# Mutating a minibinder against excinuclease ABC subunit C

A phenylalanine on a beta strand is the landmark of this binding site, with valines and an isoleucine beside it and charged side chains around the rim. The target is excinuclease ABC subunit C from Bacteroidota, a DNA repair protein, and the sequence used may be a single domain of it.

Target sequence: MNYFYILFSENLNQYYVGHTSESLEERLRKHLSNHSGFTGKTKDWIVVYFEEFETKSLAYKRELEVKKWKSKVRIIKLIKSSAG

Starting minibinder, 73 residues: EEERRRARKKHPKAYKFFGKLIPIFRKRYPNYSAKTFMMILEDNVDLNASFKEVKKQAIRIVRIFLRILDLVQ

Backbone model:
Amino acid sequence: MNYFYILFSENLNQYYVGHTSESLEERLRKHLSNHSGFTGKTKDWIVVYFEEFETKSLAYKRELEVKKWKSKVRIIKLIKSSAG
Amino acid sequence: EEERRRARKKHPKAYKFFGKLIPIFRKRYPNYSAKTFMMILEDNVDLNASFKEVKKQAIRIVRIFLRILDLVQ
């Protein structure tokens, strides 16, 4: 299964947007162990949102779409919209 | 649902505790899906850790989410 996901860091008060073909637990663990790149700035990242996709390409397309928003408000609204 | 049922059987204390946290969260956000928040807890909490650590992680997730959701109008 492929995922679009959003991470949040309380320390940085910042969101990270990504996609993966791994489980979210495994992907999160790799972010927390990696000392380089944006997610390497801190070790308090948590998953706050995700969507499932049949292909990696679809998950990546969703990531690019959300990255273009450049808006915390729209990201928070997306997180709230996951109410079923 | 089957994977969730299997995980619940394997980690009964953790899931019982998650069930106690969900009403606390939903009192603040009654329209937020309980199923969705359970999945968020499952993604962020290391179920193989000690139960003391599981509780600590789960409480932290609830606290962070309550703060995030308060930021939007």

All structures and binding effects here are model predictions, and experiments might show something different.

At the start, the binder's third helix lays M39 and I40 against that phenylalanine, target F50, while binder N44 hydrogen-bonds to the backbone of target V47. The fourth helix covers target F8, I46, V48 and I76. Each candidate is made from the best design so far, called the parent, and is compared with it.

1. The first candidate carries Y32V and S33I, and its predicted affinity is lower. In the parent, these loop residues lie by the target's C-terminal tail, with Y32 resting on target A83 and S33 grazing target S82 to G84. Branched hydrophobic side chains may suit this loop poorly, but the candidate has no reliable modelled pose to check that against.

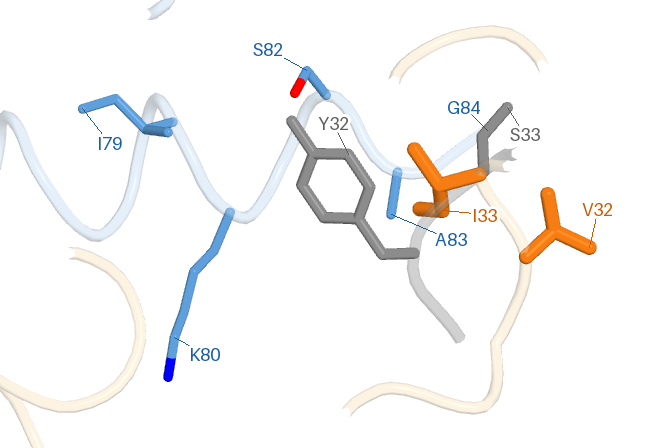
Y32V and S33I overlaid on the parent's pose, with old side chains in gray, new ones in orange, and target residues including S82, A83 and G84 in blue. Throughout, dashed lines are the polar contacts of just the one model drawn; the text counts only contacts that most of the models share.

2. Pairing N31W with I40F also lowers predicted affinity. Binder N31, in a loop, only brushes target A83, whereas I40 in the third helix sits against target V48 and F50. A phenyl ring might crowd that spot, although the model cannot place this candidate with confidence and either mutation could be responsible.

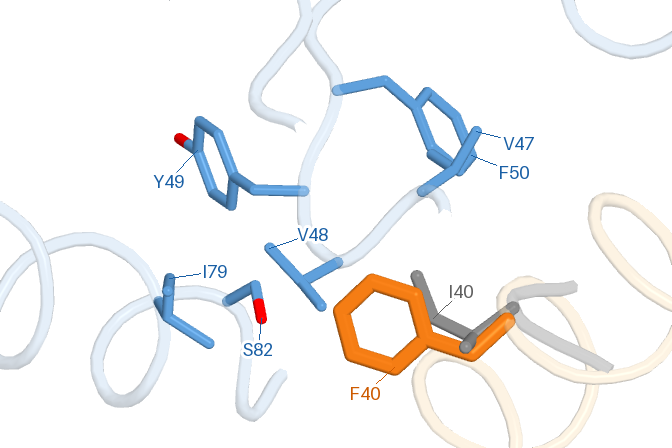
I40F overlaid on the parent's pose, near target V47, V48 and F50.

3. With M39R and F65L, predicted affinity is higher. In the third helix, arginine keeps methionine's contact with target F50 and adds a salt bridge to target E52, as its long stem and charged tip allow. In the fourth helix, the smaller leucine still meets target V48, which binder I68 now reaches too. Both changes may help, and this candidate becomes the parent.

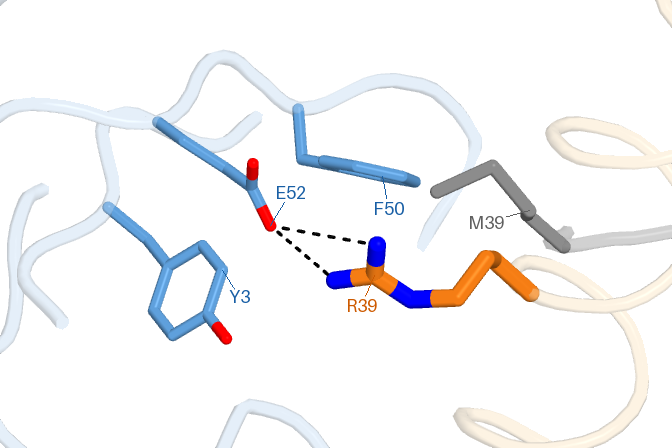
M39R with target Y3, F50 and E52.

4. E42R and L69Y together give much lower predicted affinity. Position 42, in the third helix, goes from no lasting contact to a glancing one with target E25. Tyrosine at 69, in the fourth, retains leucine's contacts with target I79 and K80. The losses appear elsewhere: binder I40 leaves target V47 and V48, and binder R63 loses its salt bridge to target E10. This suggests that a mutation can keep its local contacts while shifting the wider interface.

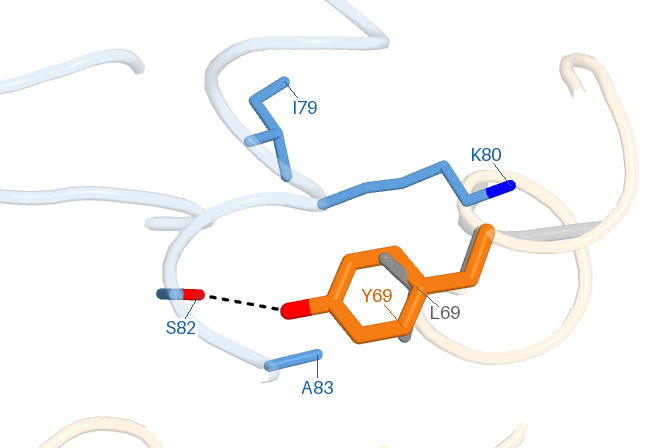
L69Y beside target I79 and K80.

5. Next come N44Q and L65A, and predicted affinity falls sharply. The parent's N44 lies against target I46 and V47 and hydrogen-bonds to the V47 backbone, while its L65 covers target V48. No dependable pose emerges. Glutamine may be too long for that hydrogen bond, and alanine may leave a gap over the strand.

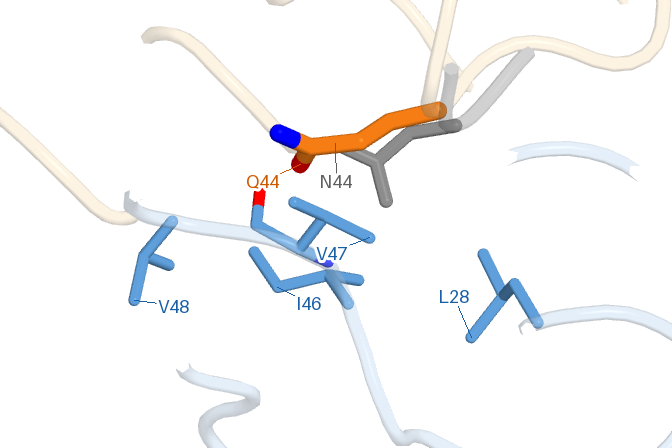
N44Q superimposed on the parent's pose, with target I46, V47 and V48.

6. The candidate with I61Y and Q73E has far lower predicted affinity. Binder I61, in the fourth helix, rests on target I46 in the parent, and the terminal Q73 just reaches target K80. Tyrosine could be too bulky for the isoleucine's place, but the new binding geometry is uncertain and the mutations cannot be separated.

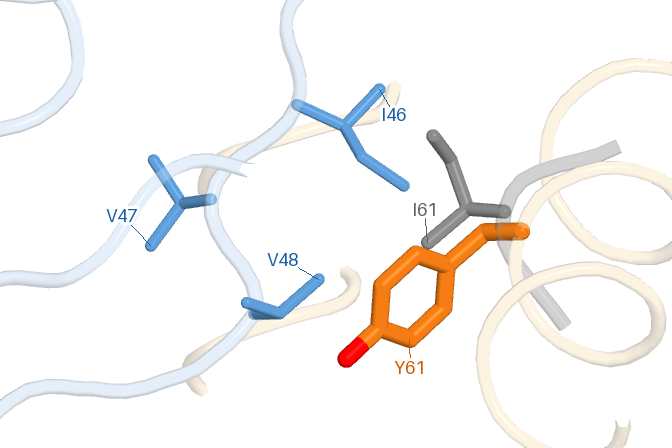
I61Y near target I46, V47 and V48.

7. Combining R39N with I40F leaves predicted affinity much lower. These third-helix neighbors share target F50 in the parent, with R39 also pairing with target E52 and I40 covering target V47 and V48. As with the earlier I40F candidate, the model finds no convincing pose. That casts suspicion on phenylalanine here without isolating its effect.

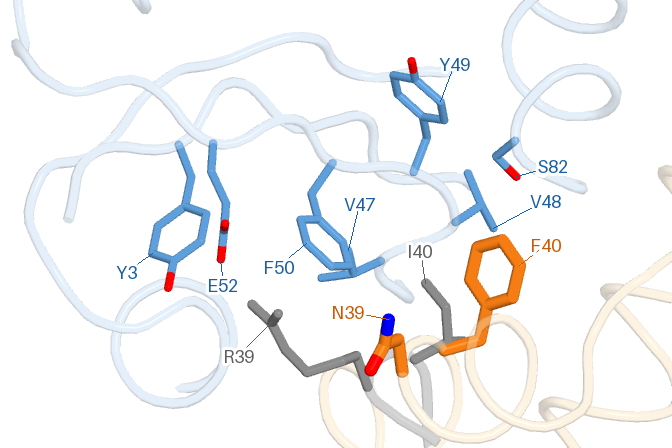
I40F and R39N with target V48, F50 and E52.

8. Predicted affinity for N31V with R60S is much lower. In the parent, loop residue N31 skims the target's tail, and R60 in the fourth helix makes both a salt bridge and a backbone hydrogen bond to target D44. Serine has neither the reach nor the charge, while valine may strain the loop. Without a trustworthy pose, the cause stays open.

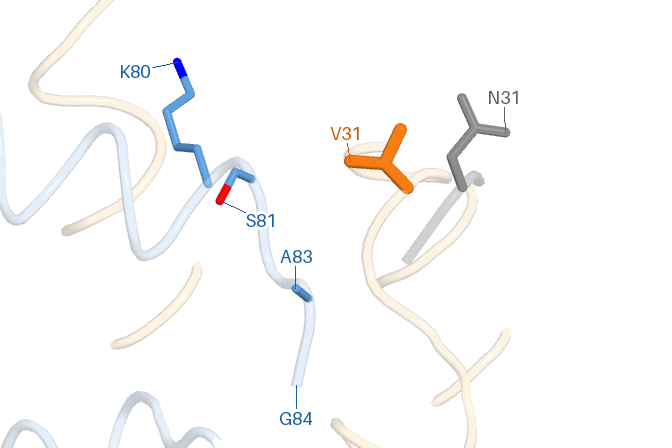
N31V near target K80, S81, A83 and G84.

9. R60A and R63N replace two fourth-helix arginines, and predicted affinity drops steeply. In the parent they pair with target D44 and E10, respectively. Short, neutral side chains cannot form those salt bridges, so weaker attraction to the acidic rim is a plausible explanation, though the candidate cannot be placed reliably.

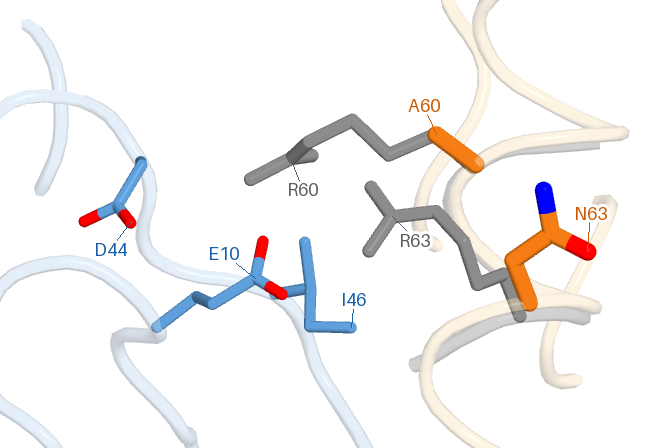
R60A and R63N overlaid on the parent's pose, with target E10, D44 and I46.

10. R39N on its own makes predicted affinity much lower. Asparagine still touches target F50, but the salt bridge to target E52 is gone. Because nothing else is mutated, the loss belongs to binder position 39. Contact with the ring seems insufficient, and arginine's length and positive charge probably supply the rest.

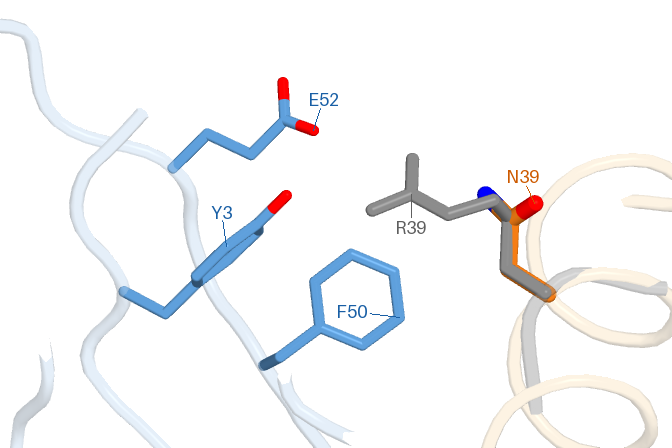
R39N with target Y3, F50 and E52.

11. Y32F plus R63Y yields far lower predicted affinity. Without its hydroxyl, loop residue 32 stays on target S82 but leaves A83. Tyrosine at 63 trades the salt bridge with target E10 for a faint touch, and binder I40 slips off target V47. Both candidates that replace R63 fare badly, but both that replace Y32 also lose ground, so neither mutation can take all the blame.

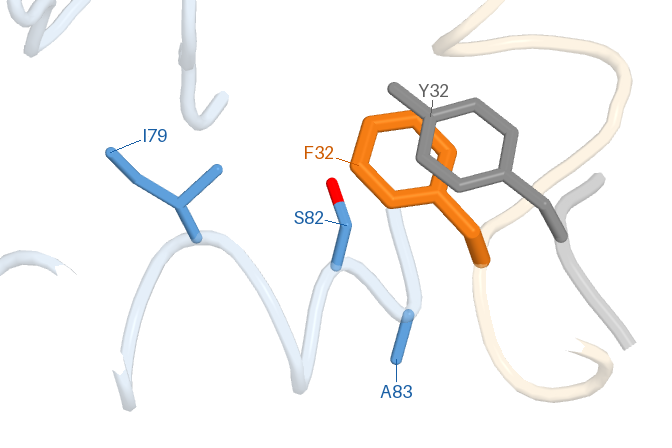
Y32F beside target I79, S82 and A83.

12. Introducing D46Y and L71Q raises predicted affinity. Binder position 46, in a loop, has no stable target contact before or after. Glutamine at 71, at the end of the fourth helix, lies against target I76 as leucine does, and binder Y29 gains contact with target K80. These small differences do not clearly explain the result. Both mutations pass into the new parent.

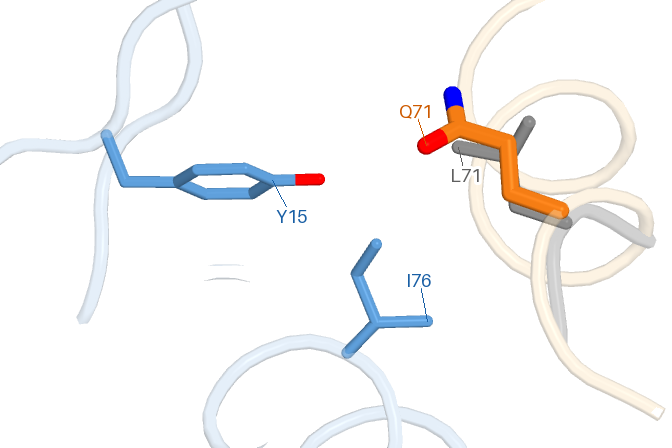
L71Q with target Y15 and I76.

13. Y46D restores the aspartate, and predicted affinity is higher again. Neither side chain holds a contact with the target, although binder T36 now settles on target S82 and binder V72 on target V73, so the effect may be indirect. This candidate becomes the parent. It differs from candidate 3 only by L71Q, which therefore earns the credit for the net gain over that design. Perhaps a polar tip suits the edge of the hydrophobic patch.

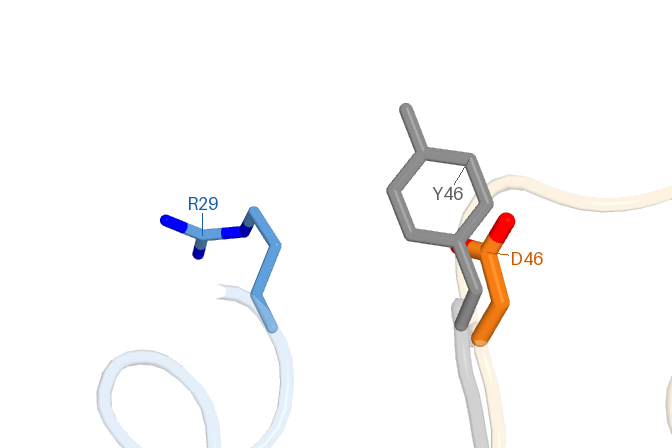
Y46D with target R29.

14. When R67T and V72A are made together, predicted affinity is lower. Threonine in the fourth helix gives up the salt bridge to target E10. In the binder's terminal loop, valine lies against target V73, I76 and K77 and makes a backbone hydrogen bond to K80, whereas alanine merely grazes K80. Binder S33 and T36 also release target S82. New contacts, from binder R39 to target Y3 and from binder I68 to target I79, apparently fail to compensate.

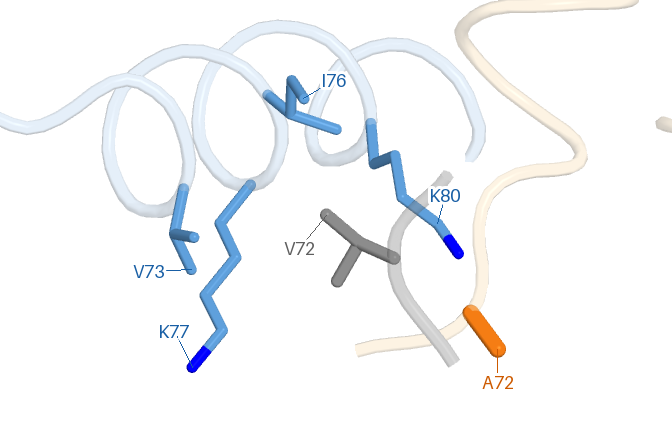
V72A among target V73, I76, K77 and K80.

15. Y29Q with Q73E also has lower predicted affinity. The ring of binder loop residue Y29 lies against target K80, which glutamine hardly reaches. Glutamate at 73 loses the parent's light touch on that lysine and forms no salt bridge, despite its opposite charge. Binder V72 also parts from target V73. Packing along the lysine may matter more than placing an acid nearby.

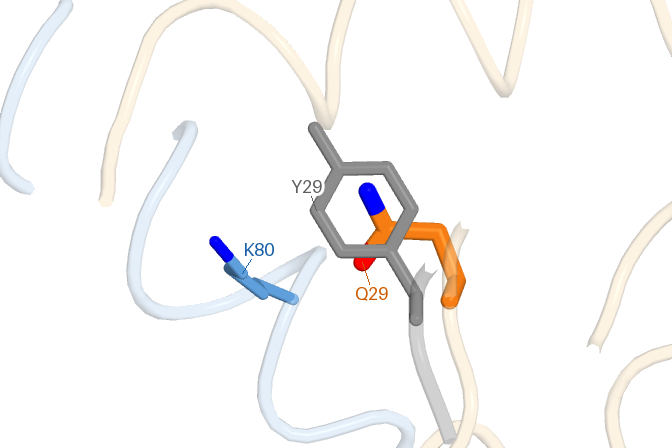
Y29Q beside target K80.

16. D43V and R60I give higher predicted affinity. In the third helix, aspartate meets only target L24, while valine meets L24, E25 and V47. Binder R39 switches its salt bridge from target E52 to E25, perhaps helped by the removal of a competing negative charge one helical turn away. Isoleucine at 60 loses the hydrogen bond to target D44 and makes no lasting contact, so arginine is dispensable here, despite candidates 8 and 9. The contacts point to D43V, though it is not tested alone, and both mutations are kept.

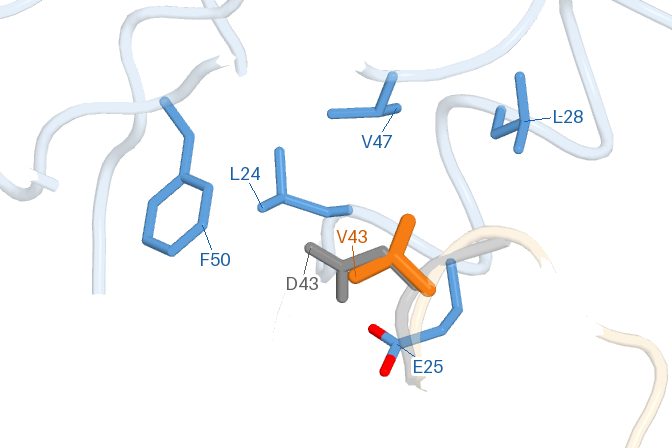
D43V with target L24, E25, L28, V47 and F50.

Candidate 16 is the best design overall. It carries M39R, D43V, R60I, F65L and L71Q, its interface is modelled with confidence, and its predicted affinity is much higher than that of the start.

Final sequence: EEERRRARKKHPKAYKFFGKLIPIFRKRYPNYSAKTFMRILEVNVDLNASFKEVKKQAIIIVRILLRILDQVQ

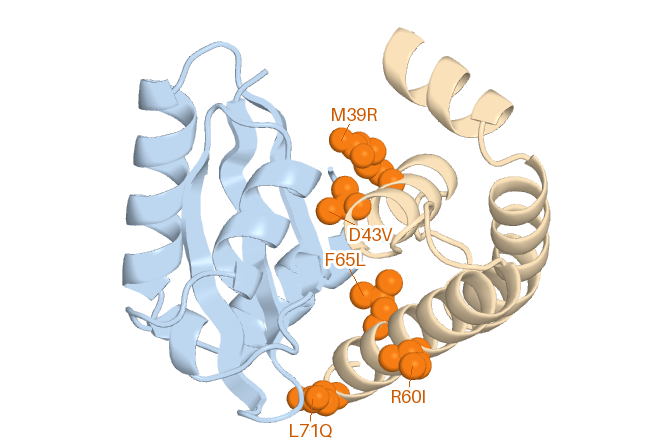
The final complex, with the target in pale blue, the binder in pale orange and the side chains that differ from the start as orange spheres.

The predictions favor a binder that covers the target's hydrophobic face with medium-sized aliphatic side chains. From the third helix, I40 and V43 cover target L24, V47, V48 and F50. From the fourth helix and the loop after it, I61, I64, I68, L69 and V72 span target F8, I46 and V48 and the helix from V73 to K80.

Around that core, the best-supported preferences are arginine at binder position 39, which lies on target F50 while reaching a glutamate, and glutamine over leucine at 71. The favored design also keeps N44 bonded to the backbone of target V47, R67 paired with target E10, Y29 against target K80, and Y32, S33 and T36 around target S82.

The clearest change to avoid is shortening binder R39 to asparagine. With less certainty, because the mutations come in pairs, the predictions also disfavor aromatic rings at binder positions 40, 61 and 69, alanine at 65 or 72, a longer amide at 44, and the loss of tyrosine at 29 or 32 or of arginine at 63 or 67.